Designing a minibinder against a bacterial N-acetyltransferase

How can a small protein grip a surface where charged and oily side chains lie side by side? This site on a bacterial N-acetyltransferase mixes arginines, lysine and glutamates with aromatic rings and leucines, so a binder must cover nonpolar surface without leaving buried charges short of partners. Structures are modelled, and every effect on binding is estimated by computer rather than measured.

Target sequence: MIAPDLTPPAPITVGLELSNFDSGEFSLNEWLKRRAFKNHAAGASRCFVVCAGTEVIGYYSLSAGAVSHEAAPKAMRRNMPDPLPVLLLGRLAVDKRHHNRGIGQAILRDAMLRAVNVSGDAGVFALLVHALSDPAKQFYLSRGFVESPLQPMTLIMTLETVRSILAEPD

The starting binder, 78 residues long: DEVEGEMEFKMSVLYKGKEIPATVDVYRKNGILYVLVFFAEPYSKDFYMFLDEDGKLVKTNKGLSVVKQALKAYEKLQ

This is the structural model for those sequences.
């Protein structure tokens, strides 16, 4: 749930204020500023932003991808194609000024809702994320993701689990 | 916050035995050269390296092989 003074996540547009965005991760800050709109417009990924007015204070990116059977837990790959079709939550970042307001969790929920919506028209088995830090990893692990056996910083959540979480009452 | 000599280009980067498409941004700010490498989706890995005016490493997040490939490509374009 996003605070009432903030916009809900929406596709990135021109004219947003990006220059002061600081998530604490240099690469995530620079990707938003330099690549996000270009990649979004070109169809390489979709970028969704949360704003205070026109200022971006949080974002995530979503792209199509695939994960090999060997990179997925055995329980997930039973009776599934190889590679497994996924949606990649490539990046998720919140401005430091707004940490500890539940915005990261709200952004993740938006990505989960969008993943379910996409899965109605295309094959998507799971939501996949690459954690950049141990705190980021713990954030995802606590919210239904599990480790890849081959890549400990790669985390996977099946759409079945996504749907189960989204069906839960607050 | 003045950025000088900004250049954007695409290249393939050799990473863990694979050639991966990437976009490279190189710019200078306050005498520091910034080399940024954004892997194409769905790889979603980003790397950076800052060099001082003498070419000495100031900072990098990791993957020094990636950013050195990008720097070498940039120097050929100069």
């Amino acid at each position: 749930m996003i605070a009432p003074d903030l916009t809900p996540p929406a596709p990135i547009t021109v004219g947003l204020e990006l220059s002061n965005f600081d998530s604490g991760e240099f690469s995530l800050n620079e990707w938003l500023k330099r690549r996000a709109f270009k990649n979004h417009a070109a169809g390489a990924s979709r970028c969704f932003v949360v704003c205070a007015g026109t200022e971006v204070i949080g974002y995530y990116s979503l792209s199509a991808g695939a994960v090999s059977h060997e990179a997925a837990p055995k329980a997930m790959r039973r009776n599934m194609p190889d590679p497994l079709p996924v949606l990649l939550l490539g990046r998720l970042a919140v401005d430091k000024r707004h940490h500890n307001r539940g915005i990261g969790q709200a952004i993740l929920r938006d990505a989960m809702l969008r993943a379910v919506n996409v899965s109605g028209d295309a094959g998507v088995f799971a939501l996949l994320v690459h954690a950049l830090s141990d705190p980021a990893k713990q954030f995802y692990l606590s919210r239904g993701f599990v480790e890849s056996p081959l890549q400990p910083m790669t985390l996977i959540m099946t759409l079945e689990t996504v749907r189960s979480i989204l069906a839960e009452p607050d | 916050d003045e950025v000088e000599g900004e250049m954007e280009f695409k290249m393939s980067v050799l990473y863990k035995g694979k050639e991966i498409p990437a976009t490279v941004d190189v710019y200078r700010k306050n005498g520091i050269l910034y080399v940024l490498v954004f892997f194409a989706e769905p790889y979603s890995k980003d790397f950076y390296m800052f060099l001082d005016e003498d070419g000495k490493l100031v900072k990098t997040n990791k993957g020094l092989s990636v950013v050195k490939q990008a720097l070498k490509a940039y120097e050929k374009l100069q």

Each mutant is made from the running best, initially the starting binder, and compared with it. All changes are in the binder.

1. What happens on changing glutamate 41 to glutamine and phenylalanine 50 to aspartate? Loop residue Glu41 forms a salt bridge with target Arg91, hydrogen-bonds to Ser63 and touches Ala44 and Ser45; Phe50, on strand 4, rests on target Phe26. Result: The mutant is a poorer predicted binder and is dropped. Gln41 keeps the Ser63 bond but loses the salt bridge, while Asp50 only grazes Phe26. The lost charge pair or a carboxylate beside that ring may be responsible.

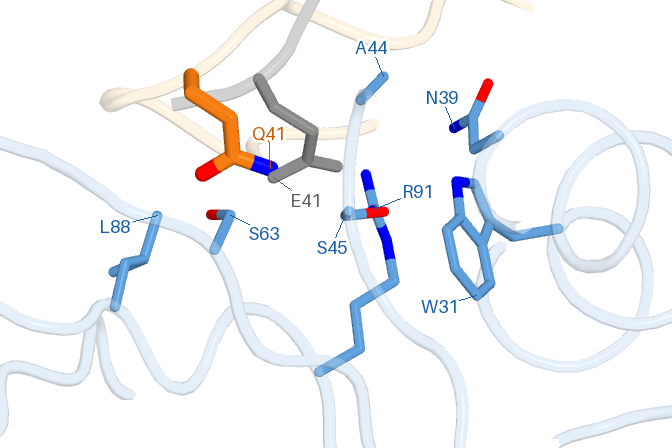
Glutamate 41 to glutamine near target Ser63 and Arg91, with the old side chain gray, the new one orange and target residues blue. Dashes in these pictures mark polar contacts in a single prediction; the text goes by what most predictions agree on, which may be fewer bonds.

2. What about tyrosine 27 to methionine with leucine 36 to phenylalanine? Tyr27, on strand 2, lies against target Arg34; Leu36, on strand 3, meets target Phe26, Glu30 and Arg34. Result: The pair is predicted to be strongly deleterious. Met27 hardly reaches Arg34. Phe36 keeps leucine's partners, but binder Tyr34 and Phe38 lose contact with target Phe26 and Glu30 respectively, suggesting that the larger ring disturbs its neighbours.

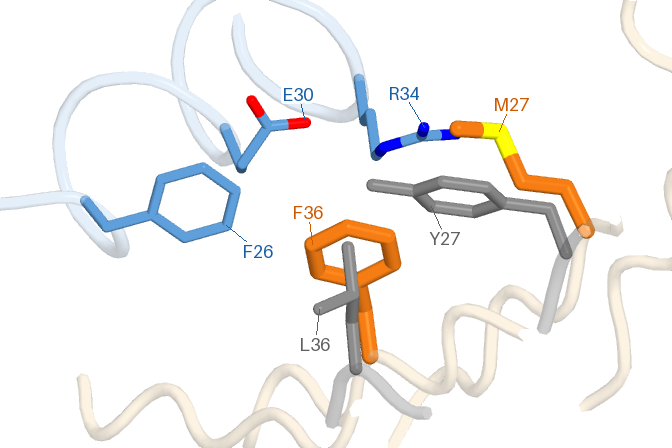
Tyrosine 27 to methionine and leucine 36 to phenylalanine, with target Phe26, Glu30 and Arg34.

3. How do tyrosine 43 to phenylalanine and phenylalanine 50 to alanine fare? Loop residue Tyr43 brushes target His130, and Phe50 contacts target Phe26. Result: This mutant scores above the starting binder and becomes the running best. Phe43 still only brushes His130, and Ala50 has no lasting contact. Elsewhere, binder Asp25 gains a salt bridge to target Arg35 and binder Tyr27 a hydrogen bond to target Glu30, which may outweigh some lost packing.

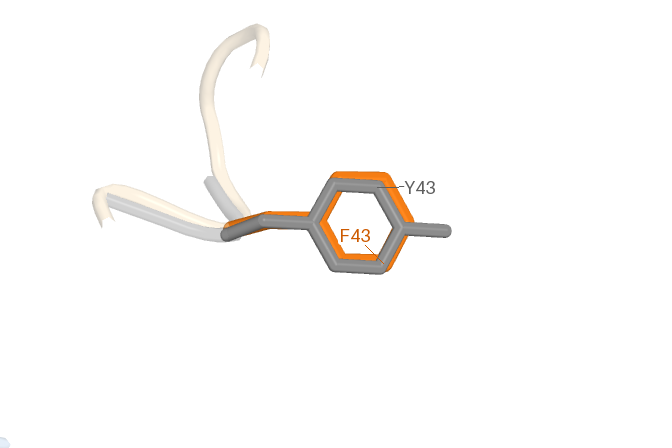
Tyrosine 43 to phenylalanine, with no target residue near enough to draw.

4. What follows from changing glycine 5 to glutamate and leucine 36 to asparagine? Gly5 sits in a loop without a target partner; Leu36 now leans on target Glu30. Result: The changes are predicted to be beneficial, and both are carried forward. Glu5 finds no partner either, but Asn36 both touches and hydrogen-bonds to Glu30. An amide plausibly suits that carboxylate better than a hydrocarbon does, although its effect is not isolated.

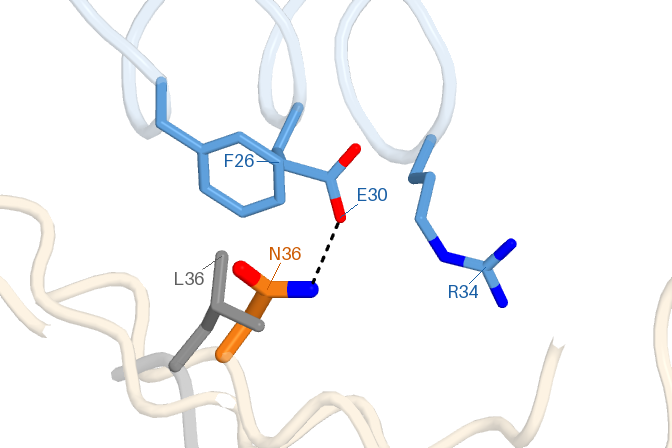
Leucine 36 to asparagine, with target Phe26, Glu30 and Arg34.

5. What if aspartate 25 changes to histidine and tyrosine 34 to arginine? Asp25, on strand 2, forms a salt bridge with target Arg34; binder Tyr34, on strand 3, lies against target Phe26. Result: Affinity is expected to fall sharply. His25 touches Arg34 without the salt bridge, and the new arginine scarcely meets Phe26. Losing both a charge pair and aromatic packing is the likely cost.

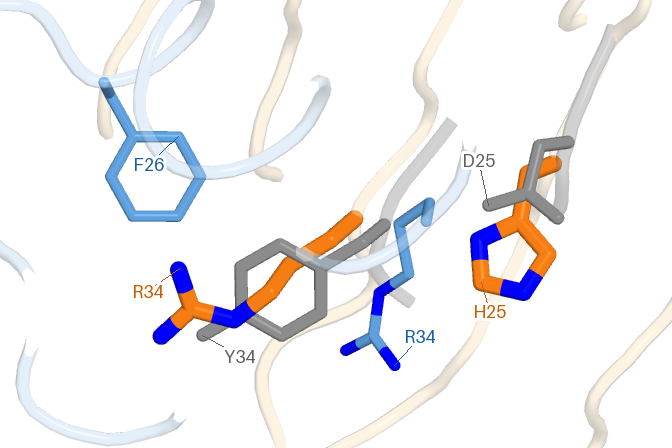
Aspartate 25 to histidine and tyrosine 34 to arginine, with target Phe26 and Arg34.

6. How does the binder respond to aspartate 25 to tyrosine and asparagine 36 to tyrosine? Asp25 pairs with target Arg34, and Asn36 hydrogen-bonds to target Glu30. Result: The mutant scores far below the running best. It cannot be placed reliably on the target, so its contacts are unknown. Bulky rings may not fit where short polar side chains met the target's helix.

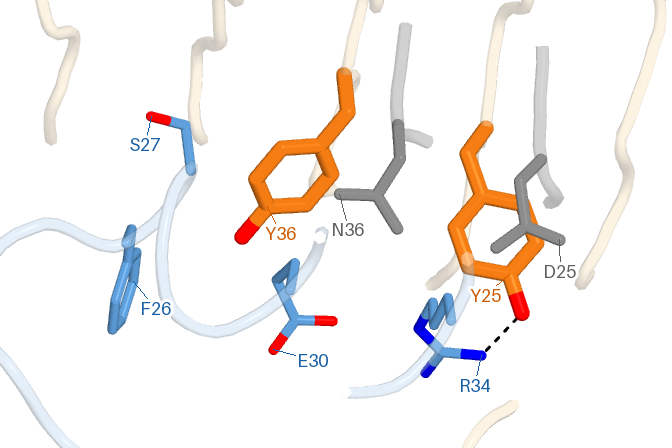
Aspartate 25 and asparagine 36 each to tyrosine, with target Phe26, Ser27, Glu30 and Arg34.

7. What comes of aspartate 46 to tryptophan and tyrosine 48 to tryptophan? Loop residue Asp46 forms a salt bridge with target Arg91; Tyr48, on strand 4, rests against target Phe26. Result: Together they are predicted to be severely damaging. No dependable binding arrangement emerges. Removing Arg91's acidic partner, adding bulk, or both could be the cause.

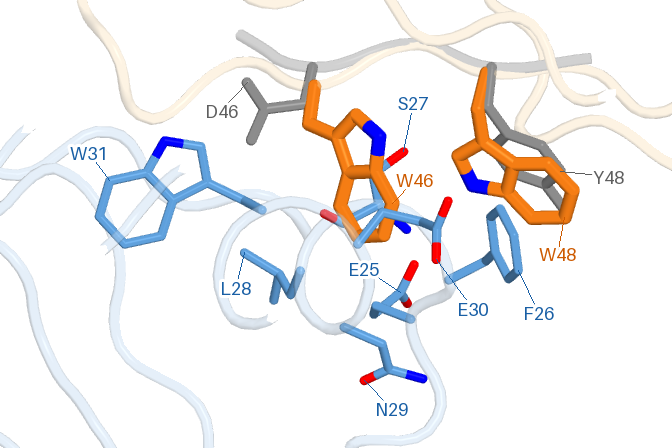
Aspartate 46 and tyrosine 48 each to tryptophan, laid onto the earlier design's pose near target Phe26, Ser27 and Trp31.

8. What is the effect of glutamate 6 to serine with tyrosine 27 to phenylalanine? Loop residue Glu6 currently just skims target Arg34; Tyr27 contacts target Arg34 and Glu30, hydrogen-bonding to the latter. Result: This is a much poorer predicted binder. Ser6 gains a hydrogen bond to Arg34 and Phe27 keeps the packing, but the bond to Glu30 disappears, as does binder Asn36's hold on that residue. The tyrosine hydroxyl may help organize a small network around Glu30.

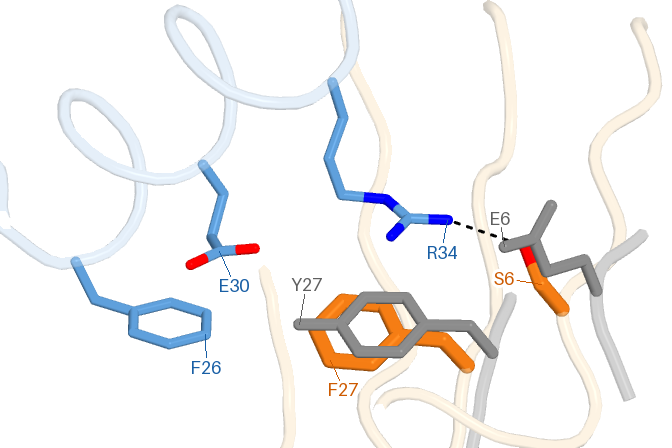
Tyrosine 27 to phenylalanine and glutamate 6 to serine, with target Phe26, Glu30 and Arg34.

9. What about serine 44 to tyrosine with phenylalanine 47 to glutamine? Loop residue Ser44 lightly touches target Leu88, Gly90 and Arg91; Phe47, on strand 4, has no consistent contact. Result: The pair is expected to enhance affinity and joins the running best. Tyr44 only grazes target Leu132, and Gln47 target Ser27. The gain may be indirect: binder Pro42 settles against target Leu88 and Gly90, and binder Glu6 regains a salt bridge with target Arg34, although binder Glu41 loses its bridge to Arg91.

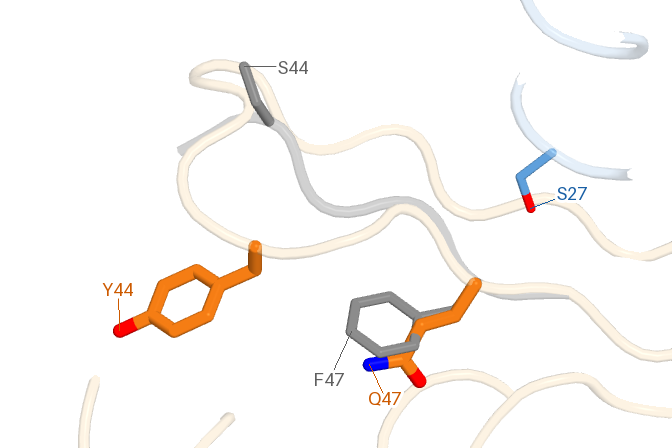
Serine 44 to tyrosine and phenylalanine 47 to glutamine, with target Ser27 and the old binder laid onto the new pose.

10. How do glutamate 6 to alanine and phenylalanine 39 to leucine compare? Glu6 pairs with target Arg34; Phe39, on strand 3, makes a backbone hydrogen bond to target Arg91. Result: The mutant scores below the running best. Both interactions fade to glancing contacts, and binder Pro42 trades its packing against target Leu88 and Gly90 for a backbone bond to His130. Any of these losses could contribute.

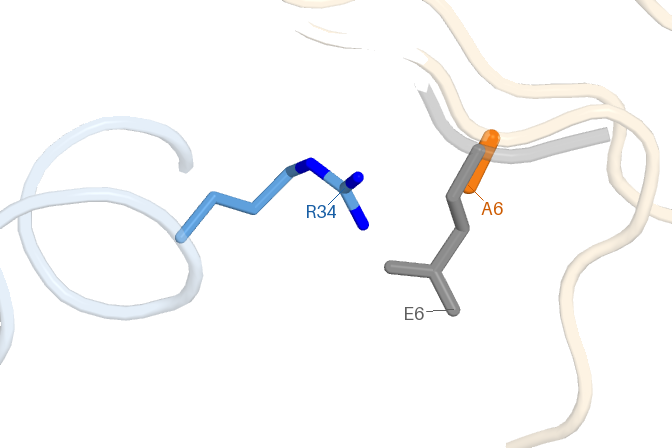
Glutamate 6 to alanine, with target Arg34.

11. What happens with asparagine 36 to leucine and phenylalanine 38 to tyrosine? Asn36 hydrogen-bonds to target Glu30; Phe38, on strand 3, nestles among target Glu30, Trp31 and Arg35. Result: The changes are expected to reduce affinity greatly. Leu36 touches target Phe26 and Glu30 without a hydrogen bond. Tyr38 bonds to the Trp31 backbone, but neither it nor binder Tyr27 now packs against Glu30. A looser hold on Glu30 may outweigh the new contacts.

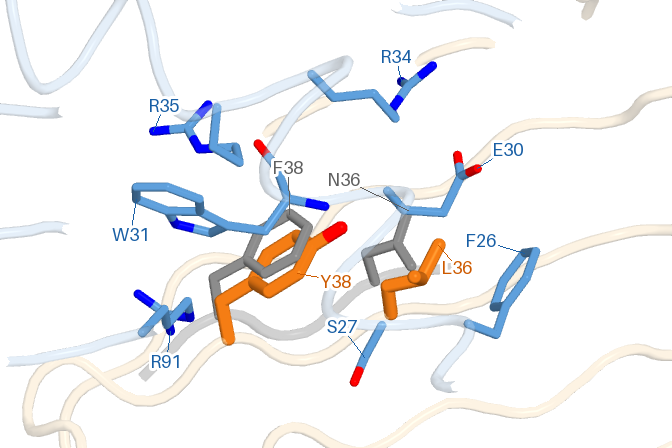
Asparagine 36 to leucine and phenylalanine 38 to tyrosine, with target Phe26, Glu30, Trp31 and Arg35.

12. What if phenylalanine 38 changes to isoleucine and aspartate 46 to glutamate? Phe38 contacts target Glu30, Trp31 and Arg35; Asp46 pairs with target Arg91 and makes a backbone hydrogen bond to target Ser27. Result: The combination is predicted to be highly deleterious. The binder's placement becomes too uncertain to assign contacts. Since hydrophobicity and charge are preserved, shape or reach probably matters at one or both positions.

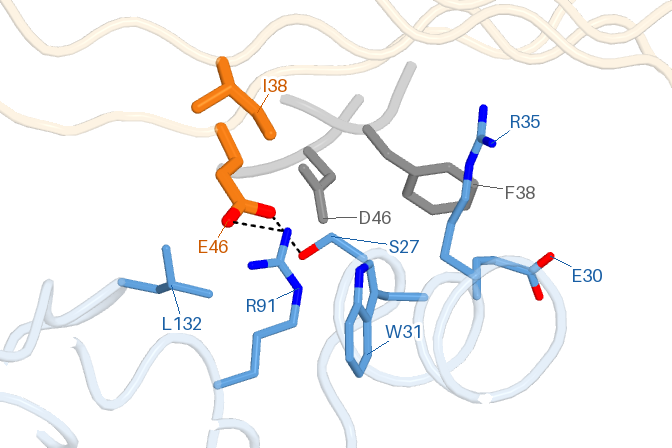
Phenylalanine 38 to isoleucine and aspartate 46 to glutamate, with target Ser27, Trp31, Arg35 and Arg91.

13. Where do tyrosine 27 to asparagine and tyrosine 48 to leucine lead? Tyr27 engages target Glu30 and Arg34, and Tyr48 lies on target Phe26. Result: They give a far poorer predicted binder. Asn27 touches Arg34 but no longer Glu30, while Leu48 still meets Phe26. Asparagine may be too short to span both partners, and leucine may be an imperfect substitute for a ring.

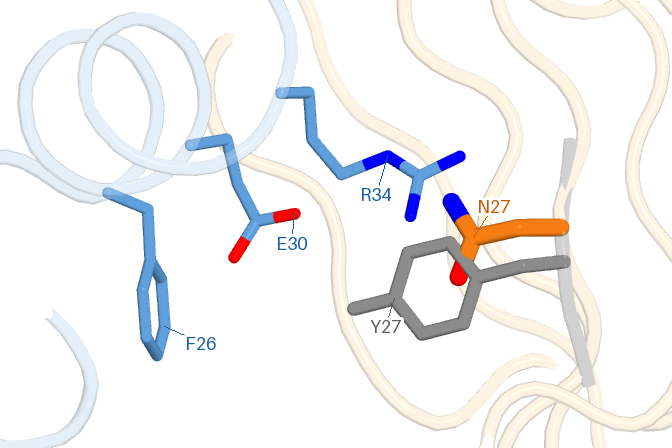
Tyrosine 27 to asparagine, with target Phe26, Glu30 and Arg34.

14. What about tyrosine 27 to lysine with glutamate 41 to tyrosine? Tyr27 spans target Glu30 and Arg34, whereas Glu41 now lacks a regular partner. Result: This mutant scores far below the running best. Lys27 forms a salt bridge with Glu30 but brings positive charge close to Arg34, and binder Asn36 loses its hydrogen bond. Tyr41 makes no lasting contact. Repulsion and the lost bonds probably cost more than the bridge supplies.

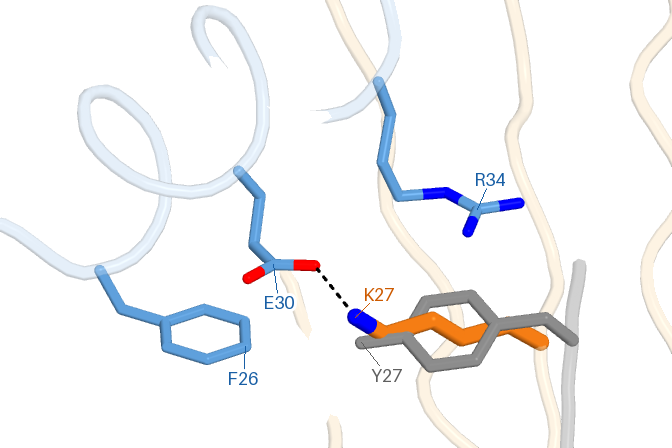
Tyrosine 27 to lysine, with target Phe26, Glu30 and Arg34.

15. How do glutamate 8 to arginine and proline 42 to valine fare? Glu8, on strand 1, forms salt bridges with target Arg35 and Lys38; loop residue Pro42 sits against target Leu88 and Gly90. Result: A large loss of affinity is predicted. Val42 keeps proline's partners and adds target His130, while Arg8 puts a positive charge beside Arg35. Charge reversal is a likely cause, though losing proline may also loosen the loop.

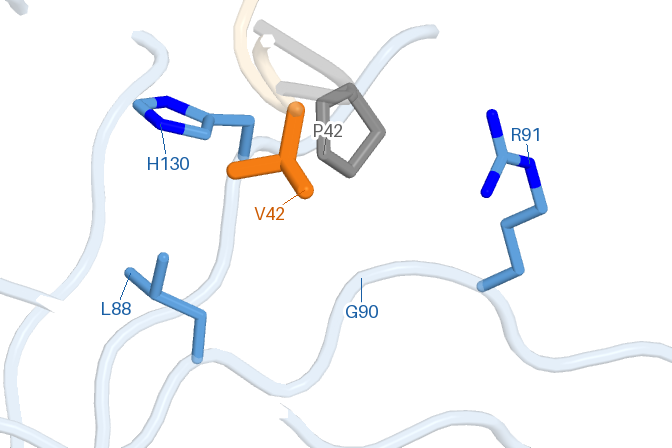
Proline 42 to valine, with target Leu88, Gly90, Arg91 and His130.

16. What follows from lysine 16 to glutamate and phenylalanine 43 to tyrosine? Loop residue Lys16 has no stable target contact; Phe43 now rests against target His130 and Gln151. Result: The pair is predicted to be neutral and is not kept. Glu16 also lacks a partner, and Tyr43 meets the same residues, suggesting there is room for a hydroxyl.

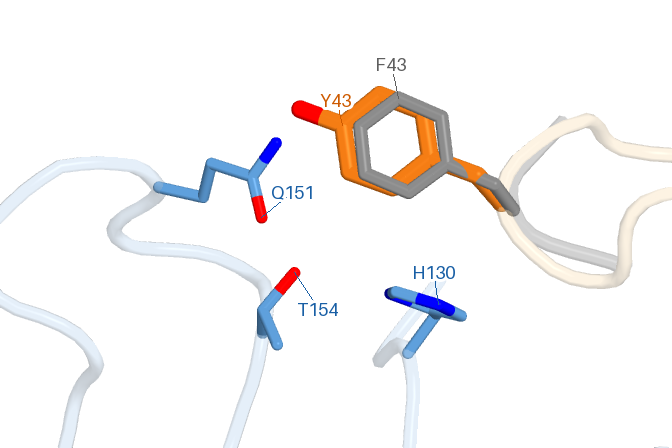
Phenylalanine 43 to tyrosine, with target His130, Gln151 and Thr154.

17. What is the effect of glutamate 8 to tyrosine and aspartate 46 to tyrosine? Glu8 pairs with target Arg35 and Lys38, while Asp46 holds target Arg91 and Ser27. Result: The changes are predicted to be very damaging. The modelled complex is too uncertain to interpret, but removing acidic partners from separate basic patches is a plausible explanation.

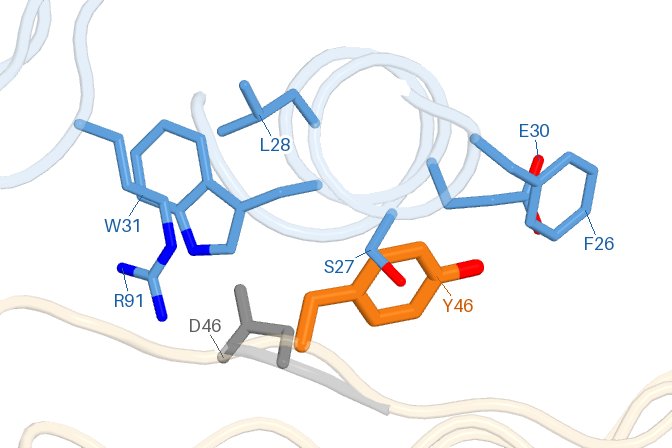
Aspartate 46 to tyrosine, laid onto the earlier design's pose near target Ser27, Trp31 and Arg91.

The overall best is mutant 9, a far better predicted binder than the start, with a confidently modelled interface. It carries glycine 5 to glutamate, leucine 36 to asparagine, tyrosine 43 to phenylalanine, serine 44 to tyrosine, phenylalanine 47 to glutamine and phenylalanine 50 to alanine.

Its sequence: DEVEEEMEFKMSVLYKGKEIPATVDVYRKNGILYVNVFFAEPFYKDQYMALDEDGKLVKTNKGLSVVKQALKAYEKLQ

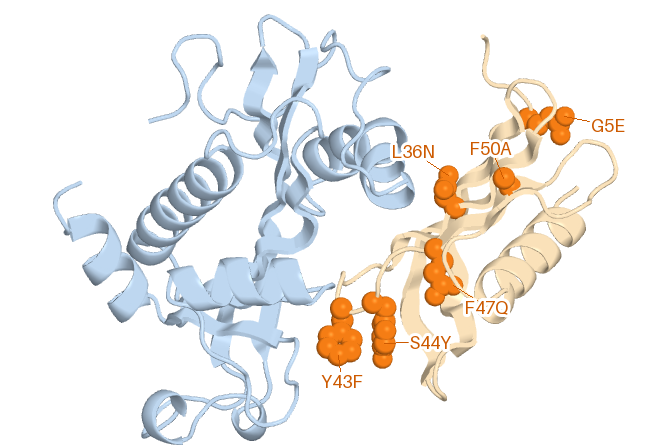
The final complex, with the target pale blue, the binder pale orange and side chains that differ from the start as orange spheres.

What does this target want from a binder? Because changes came in pairs, preferences at single positions are inferences. The predictions favor acids facing the target's basic residues: binder Glu6 and Asp25 at Arg34, Glu8 at Arg35 and Lys38, and Asp46 at Arg91. At target Glu30 they favor neutral hydrogen-bond donors, binder Tyr27 and Asn36.

For packing, they favor binder Phe38 against target Glu30, Trp31 and Arg35, binder Tyr34 and Tyr48 against target Phe26, and binder Pro42 against target Leu88 and Gly90. Either phenylalanine or tyrosine serves at binder position 43, and position 50 needs no ring.

They disfavor positive charge beside target Arg34 or Arg35, bulky rings at binder positions 25, 36 and 46, and replacing Tyr27. Even conservative changes at the main contacts deserve caution, since an added hydrogen bond or salt bridge need not raise predicted affinity when existing contacts are lost.